Designing a minibinder against PhoU

The target is the bacterial phosphate-specific transport system accessory protein PhoU.

Target sequence: MPSHLERQIERLKNEVIRLGTRAEESVQKSLRAMENRDMALAEQVIAEDRLIDELEMDLEEECLKLLALYQPVATDLRYIVSVLKINSDLENIGDQAKKIGRRVLSLCNQPAHGQVFERTKLIERASWSVKHCLDAMFNLDAELARKVIDAEAQVDELSEELAAQIQETLSRAPKHIGSLLDELSICSHLEQIGDYTKKIAEDVVYMSEAKIIRHGGIHVPKHH

Starting binder sequence: SEKKLIRKSYLDRVVAKLLTEYETFMAARAANAGDGGDEEEAEEEEKAVKASLVSQLAAAVSLTYRAKRTGDVSEVIYAASQLN

Co-folded model of the target and the binder:
Amino acid sequence: MPSHLERQIERLKNEVIRLGTRAEESVQKSLRAMENRDMALAEQVIAEDRLIDELEMDLEEECLKLLALYQPVATDLRYIVSVLKINSDLENIGDQAKKIGRRVLSLCNQPAHGQVFERTKLIERASWSVKHCLDAMFNLDAELARKVIDAEAQVDELSEELAAQIQETLSRAPKHIGSLLDELSICSHLEQIGDYTKKIAEDVVYMSEAKIIRHGGIHVPKHH
Amino acid sequence: SEKKLIRKSYLDRVVAKLLTEYETFMAARAANAGDGGDEEEAEEEEKAVKASLVSQLAAAVSLTYRAKRTGDVSEVIYAASQLN
């Protein structure tokens, strides 16, 4: 029969999955709201961020309780610390989705700038990274996690290319600065989502290596 | 890399600052609509504000491109320290 701590760790896993699923849904809704200029969906993303914040706070409290009550060591300590870090990163992903939603509302209240920016690859890569960092976390799949880590460089490069296009357009059409700043902000939020997916994937690798080693030393990951 | 993060953080902060300035200006203009202000003067003020914001963004972009080419972020670090 599993110990009390083992049962609580299993409960933590389920709560991390719940939070991760909501964060992914928020990202997908924010991207659909952006592509479709959907005000109602953008408002939904913004409002639902409170639920992510509440789940994050609850999960953080549970981790701290387990640390205080059981004083875990080795693998269990490493796992609970990693959950704390992933919890924070998932909340940050949700926050970026909320910020995208806010920029979509701002765009909807302005005249169209009339410019076509090629963002399809950036959206596809960022979406891929969110989904697969979570799949790697759910399955403790270090190989998939390493693919997500490697993919972050492409998200960065695509975001820099898009930002350069928007900035160049703004110099030619300064009357659209409000909407073009909104576009730059969305570009930045997508890149930050990519950064957080890399951090989650790095924690998955860390947890996976600890499980294989079993009695290895505690690796304290660098916090962002 | 750390240098890349420094350049990205600076540019992100500039964009956020400029958005705040623009939204504050537009909110103030909307609040003053119908107060009998000179419409031509309001339009000239808006043009000046937009030109200033574009100039500030262009300067920040130029700085980050220079830092990327040279690999030297010292000017970016200084400029970031001057943001409010």
């Amino acid at each position: 029969m599993p110990s009390h701590l083992e049962r609580q760790i299993e409960r933590l896993k389920n709560e991390v999955i719940r939070l991760g699923t909501r964060a992914e849904e928020s990202v997908q809704k924010s991207l659909r709201a952006m592509e479709n200029r959907d005000m109602a969906l953008a408002e939904q993303v913004i409002a639902e961020d409170r639920l992510i914040d509440e789940l994050e706070m609850d999960l953080e409290e549970e981790c701290l309780k387990l640390l205080a009550l059981y004083q875990p060591v080795a693998t269990d300590l490493r796992y609970i610390v990693s959950v704390l870090k992933i919890n924070s990163d998932l909340e940050n992903i949700g926050d970026q989705a909320k910020k995208i939603g806010r920029r979509v509302l701002s765009l909807c209240n302005q005249p169209a700038h009339g410019q076509v920016f090629e963002r399809t690859k950036l959206i596809e890569r960022a979406s891929w990274s969110v989904k697969h960092c979570l799949d790697a976390m759910f399955n403790l799949d270090a190989e998939l996690a390493r693919k997500v880590i490697d993919a972050e460089a492409q998200v960065d490069e695509l975001s820099e290319e898009l930002a350069a296009q928007i900035q160049e357009t703004l110099s030619r059409a300064p009357k659209h600065i409000g909407s073009l700043l909104d576009e730059l902000s969305i570009c930045s939020h997508l890149e930050q989502i990519g950064d957080y997916t890399k951090k989650i994937a790095e924690d998955v690798v860390y947890m996976s290596e600890a499980k294989i080693i079993r009695h290895g030393g505690i690796h304290v990951p660098k916090h962002h | 890399s750390e240098k890349k993060l420094i350049r990205k953080s600076y540019l992100d902060r500039v964009v956020a600052k400029l958005l705040t300035e623009y939204e504050t200006f537009m909110a103030a203009r909307a609040a003053n609509a119908g107060d009998g202000g000179d419409e031509e003067e309001a339009e000239e003020e808006e043009k000046a504000v937009k030109a200033s914001l574009v100039s500030q963004l262009a300067a920040a972009v130029s700085l980050t491109y220079r830092a990327k080419r040279t690999g030297d972020v010292s000017e970016v670090i200084y400029a970031a320290s001057q943001l409010n």

Every structure and effect described here comes from computational prediction rather than measurement.

Problem: The starting binder serves as the reference until a variant outranks it. Where does p.Lys8Phe, in binder helix 1, land relative to it?

Solution: Below it in the predicted ranking. A flexible, positive side chain gives way to a neutral aromatic ring. Neither binder can be placed reliably on the target, so no contact explains the drop.

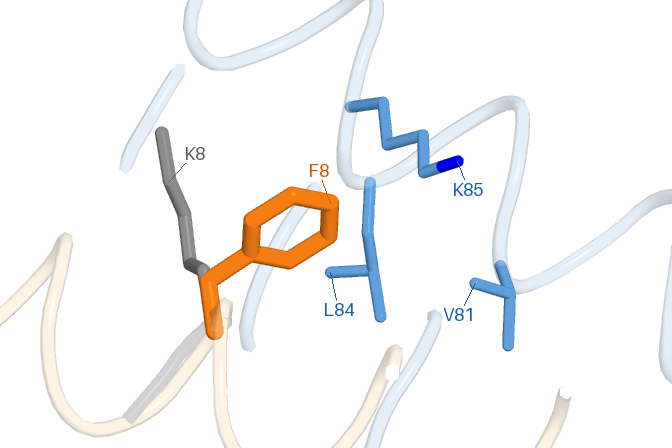
Close-up of p.Lys8Phe with the old binder laid onto the new pose, showing the old side chain in gray, the new in orange, and target Val81, Leu84 and Lys85 in blue. In every panel, a dashed line is a polar contact in that particular model; the text counts only contacts that most of the models share.

Problem: Could you say whether p.Tyr22Gln, in helix 1, is a favourable substitution?

Solution: No, it is predicted to be unfavourable. Glutamine can still form hydrogen bonds but lacks tyrosine's broad ring. With the binding geometry uncertain before and after, the cause remains open.

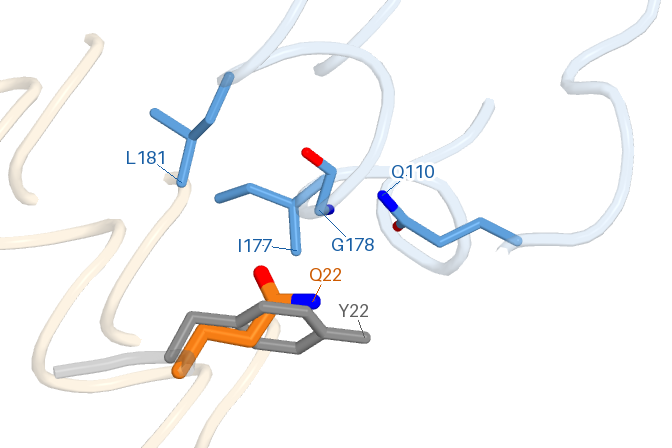
Close-up of p.Tyr22Gln with target Gln110, Ile177, Gly178 and Leu181.

Problem: Does p.Leu19Tyr, in helix 1, hurt binding?

Solution: Yes, it hurts predicted binding. Tyrosine is bulkier than leucine and adds a hydroxyl, but neither model is dependable enough to show what these side chains meet.

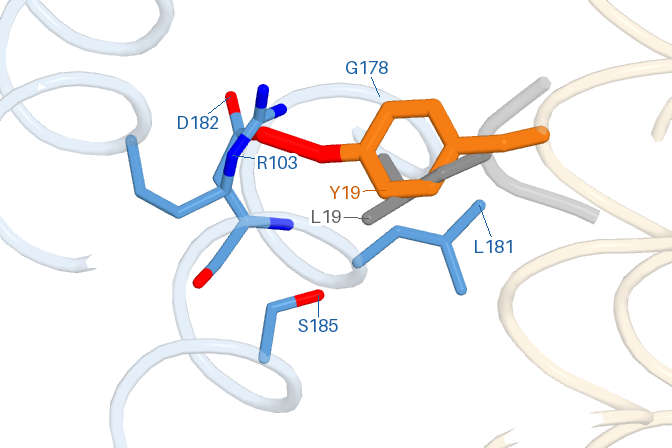
Close-up of p.Leu19Tyr with target Arg103, Leu181, Asp182 and Ser185.

Problem: Where does p.Asp12Glu, in helix 1, land relative to the reference?

Solution: Below it, as computed. The negative charge stays and reaches one methylene farther. The binder still has no well-defined position from which to infer a reason.

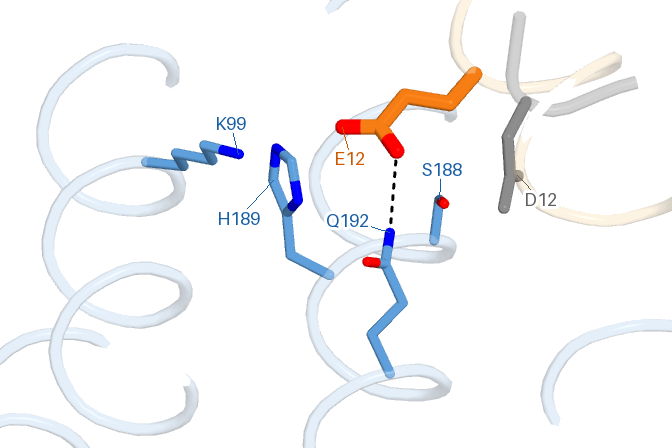
Close-up of p.Asp12Glu with target Lys99, Ser188, His189 and Gln192.

Problem: Is p.Lys68His, in helix 2, favourable for binding the target?

Solution: No, the prediction is unfavourable. Histidine is shorter than lysine and mostly uncharged at neutral pH. Whether either difference matters is unclear, since the docking remains unresolved.

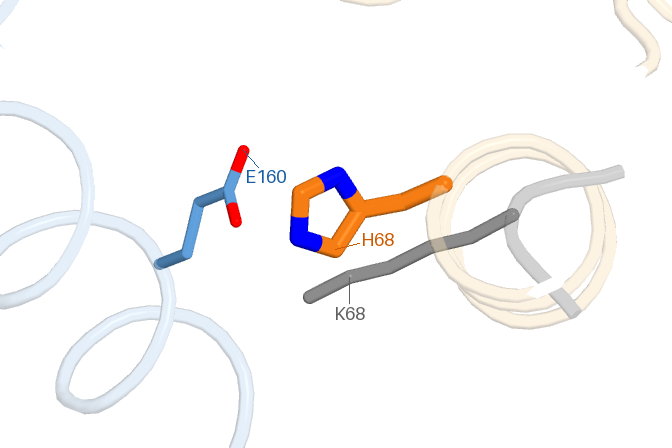
Close-up of p.Lys68His with target Glu160.

Problem: Does p.Glu23Asp, in helix 1, hurt binding?

Solution: Yes, modelled binding suffers. Aspartate holds the same charge on a shorter side chain and generally suits helices less well, though there are no trustworthy contacts to compare. The starting binder remains the reference.

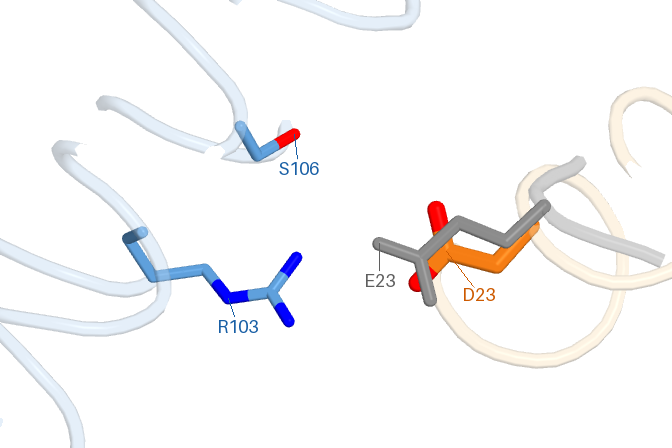
Close-up of p.Glu23Asp with target Arg103 and Ser106.

Problem: Where does p.Val61Ile, in helix 2, land relative to the reference?

Solution: Above it in the prediction, so this variant becomes the reference. The binder now adopts a well-defined position, with its Ile61 resting against target Gln167. Isoleucine keeps valine's branching and adds one carbon, which may provide the reach needed to settle against this target helix.

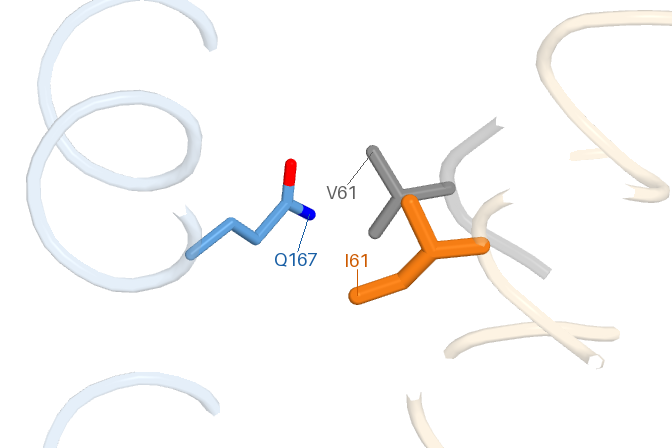
Close-up of p.Val61Ile with target Gln167.

Problem: Could you say whether p.Leu57Gly, in helix 2, is favourable?

Solution: No, it is predicted to be strongly unfavourable. Binder Leu57 lies against target Leu170 in the reference, whereas the variant has no reliable placement. Glycine removes the hydrophobic side chain and tends to loosen helices, and either effect could contribute.

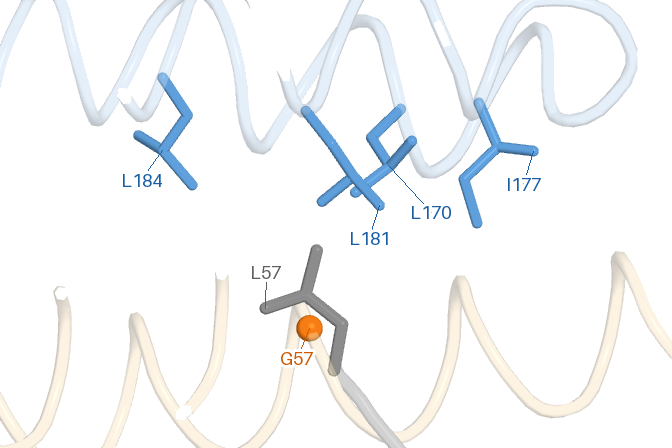
Close-up of p.Leu57Gly with target Leu170, Ile177, Leu181 and Leu184.

Problem: Does p.Lys8Met, in helix 1, hurt binding?

Solution: Yes, predicted binding falls sharply. Binder Lys8 forms salt bridges with target Asp156 and Glu191 and also leans on the latter. Methionine has a similar shape without the charge, and the docking becomes uncertain. This acidic patch probably needs a positive partner, consistent with the earlier phenylalanine result.

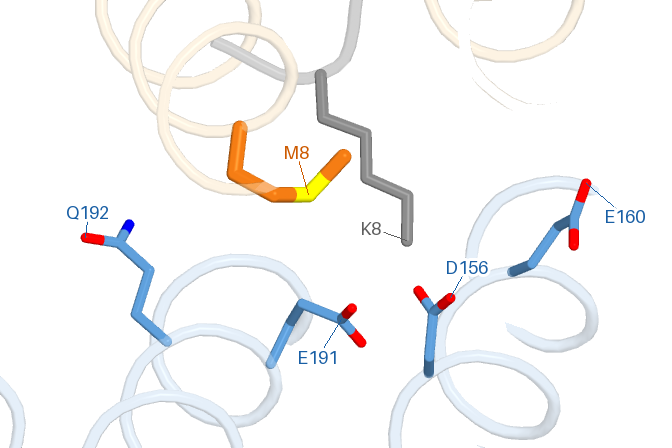
Close-up of p.Lys8Met with target Asp156, Glu160, Glu191 and Gln192.

Problem: Where does p.Lys4Asn, near the start of helix 1, land relative to the reference?

Solution: Far below it, as modelled. Binder Lys4 makes salt bridges to target Asp156 and Glu160. Asparagine is short and neutral, so the loss of these charge pairs plausibly explains why the variant has no settled position.

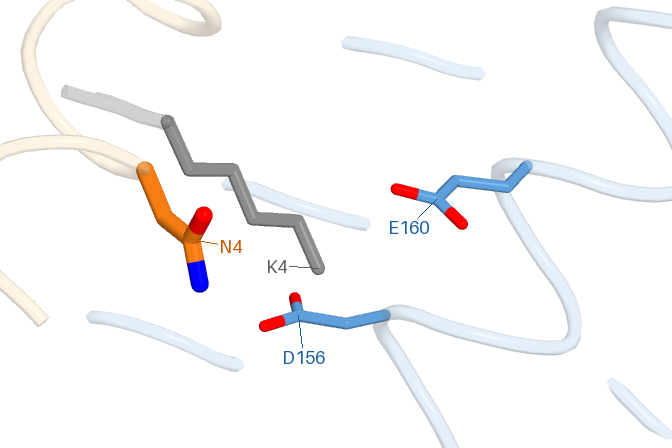
Close-up of p.Lys4Asn with target Asp156 and Glu160.

Problem: Is p.Leu18Ala, in helix 1, a favourable substitution?

Solution: No, it is computed to be unfavourable. Binder Leu18 makes a hydrophobic contact with target Leu181, and with alanine the complex is no longer predicted with confidence. Alanine suits helices well, so lost nonpolar surface is the likelier cause.

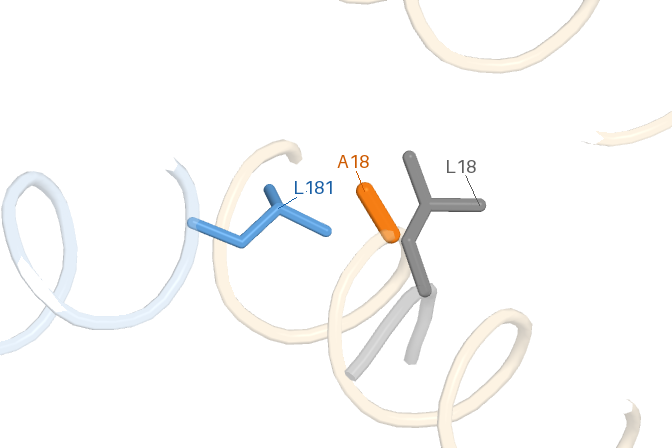
Close-up of p.Leu18Ala with target Leu181.

Problem: Does p.Ala79Phe, in helix 3, hurt binding?

Solution: Yes, it is expected to hurt. Neither side chain touches the target consistently, so interface contacts do not explain the result. The large ring might disturb the packing of the binder's own helices.

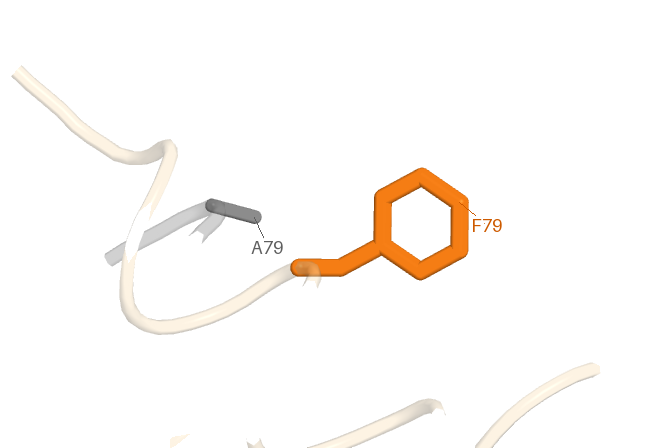
Close-up of p.Ala79Phe, with no target residue near enough to be drawn.

Problem: Where does p.Val15Arg, in helix 1, land relative to the reference?

Solution: Below it in the prediction. Binder Val15 nestles against target Leu181, Leu184 and Ser185. Arginine keeps only Leu184 of these and adds a hydrogen bond to target Ser188. Elsewhere, binder Lys4 loses its salt bridge to target Glu160, while binder Glu23 no longer sits near the like charge of target Asp182. The new bond and eased repulsion apparently fail to offset the losses, suggesting that this spot suits a compact nonpolar residue.

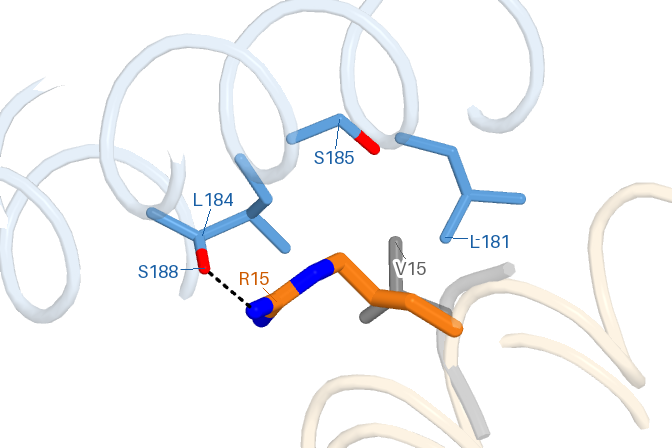
Close-up of p.Val15Arg with target Leu181, Leu184, Ser185 and Ser188.

Problem: Could you say whether p.Val54Ala, in helix 2, is favourable?

Solution: Yes, it is predicted to be favourable, and it joins p.Val61Ile in the reference. Binder Val54 touches target Leu170, Pro174 and Ile177, while alanine touches only Pro174. However, binder Leu57 gains contacts with target Ile177 and Leu181. The smaller side chain may let its neighbour seat more fully on this hydrophobic surface, outweighing a lost salt bridge between binder Lys4 and target Glu160.

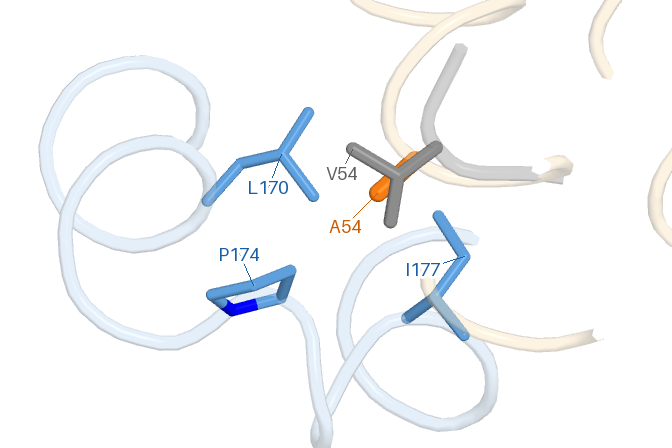
Close-up of p.Val54Ala with target Leu170, Pro174 and Ile177.

Problem: Does p.Lys8Arg, in helix 1, hurt binding?

Solution: Yes, it greatly hurts predicted binding. In the current reference, binder Lys8 rests against target Glu191 and forms salt bridges with both Glu191 and Asp195. Arginine retains only the Asp195 bridge, although the backbone of binder Ala58 gains a hydrogen bond to target Gln167. Charge alone seems insufficient: lysine's small amino tip may fit where a broad guanidinium group does not.

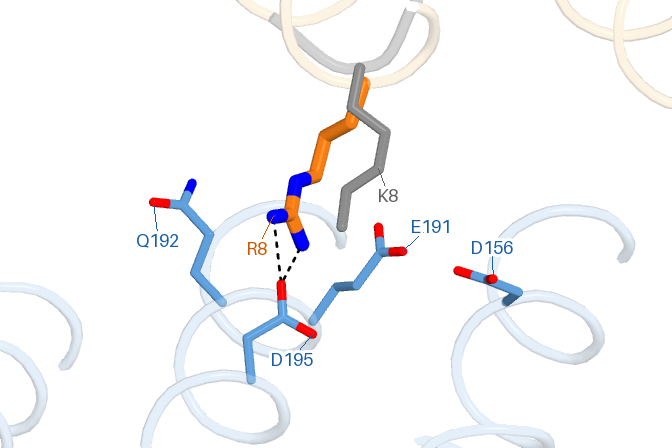
Close-up of p.Lys8Arg with target Asp156, Glu191, Gln192 and Asp195.

Problem: Where does p.Lys50Ala, in helix 2, land relative to the reference?

Solution: Far below it, as computed. Binder Lys50 lies along target Lys175 and Ile177, where a loop meets a helix, and the alanine variant cannot be placed reliably. This lysine makes no salt bridge to the target, so its value may lie in its long hydrocarbon stem.

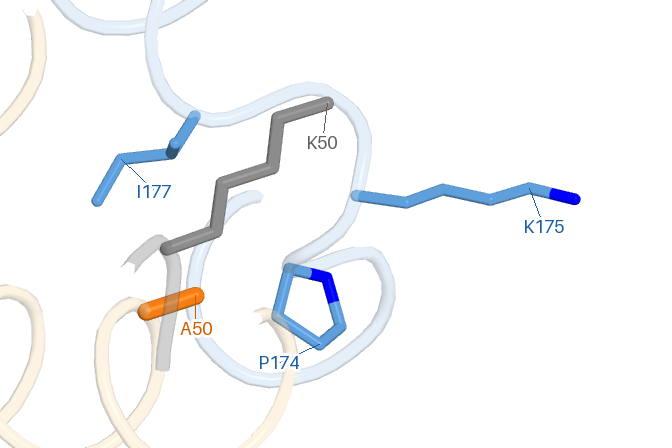
Close-up of p.Lys50Ala with target Pro174, Lys175 and Ile177.

Problem: Is p.Tyr22Ser, in helix 1, favourable for binding the target?

Solution: No, the prediction is strongly unfavourable. Binder Tyr22 covers target Ile177 and Gly178, and with serine the binding geometry becomes doubtful. Having no side chain, glycine leaves room for a flat ring to approach the backbone. Neither serine nor the earlier glutamine offers such a ring, which may explain both results.

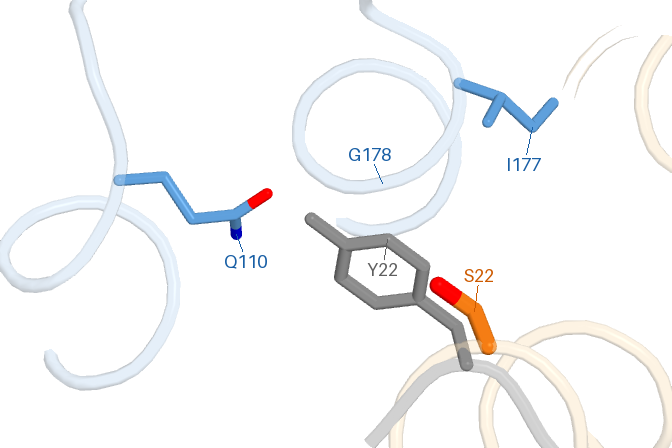
Close-up of p.Tyr22Ser with target Gln110, Ile177 and Gly178.

Problem: Does p.Leu19Arg, in helix 1, hurt binding?

Solution: No, it greatly helps predicted binding and is carried forward. Binder Leu19 touches target Arg103 and Leu181. Arginine still touches Arg103, forms a salt bridge with target Asp182, and hydrogen bonds to target Ser185 and the Leu181 backbone. This network, which neither leucine nor tyrosine could fully supply, appears to outweigh the nearby positive charge of Arg103.

Elsewhere, binder Lys4 gains a salt bridge to target Glu191, and binder Leu11 and Leu53 meet target Leu184 and Ile177, respectively. Binder Lys4 stops packing against target Asp156, binder Val15 leaves target Leu184, and binder Glu23 loses its salt bridge to target Arg103.

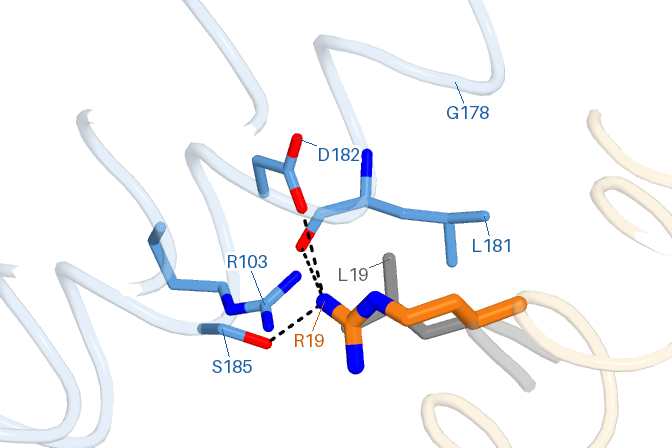
Close-up of p.Leu19Arg with target Arg103, Leu181, Asp182 and Ser185.

The best variant overall is p.Leu19Arg/p.Val54Ala/p.Val61Ile, which ranks far above the starting binder and has a confidently predicted interface.

Final binder sequence: SEKKLIRKSYLDRVVAKLRTEYETFMAARAANAGDGGDEEEAEEEEKAVKASLASQLAAAISLTYRAKRTGDVSEVIYAASQLN

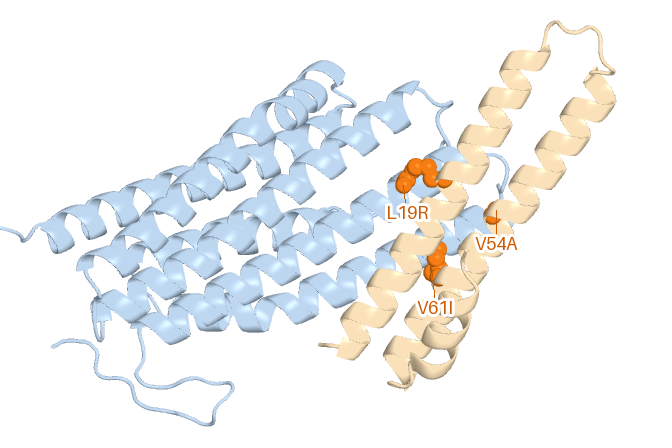
The whole final complex, with the target in pale blue, the binder in pale orange and the substituted side chains as orange spheres.

The predictions favour a binder that lays two helices over the hydrophobic surface formed by target Leu170, Ile177, Leu181 and Leu184. Binder Leu11, Val15, Leu18, Leu53, Leu57 and Ile61 supply the nonpolar cover. Beside them, the models prefer a small residue at binder position 54, an aromatic ring at 22 and a long side chain at 50.

Around that core, the predictions favour matched charges. Binder Lys4 and Lys8 together engage target Glu152, Asp156, Glu191 and Asp195, while binder Lys68 pairs with target Asp156 and Glu160, and binder Arg19 with target Asp182. Binder Asp12 hydrogen bonds to target Ser188. Binder Ala58 and Ser62 bond to target Gln167, and binder Tyr65 and Arg69 meet target Glu160, though no variant tests those positions.

The predictions disfavour trimming binder Leu18, Tyr22, Lys50 or Leu57, removing the positive charge at 4, 8 or 68, and placing arginine at 15 or phenylalanine at 79. Even substitutions that preserve charge rank lower at 8, 12 and 23, the latter two without a reliable structure to explain them, so this target appears to select for length and shape as well as charge.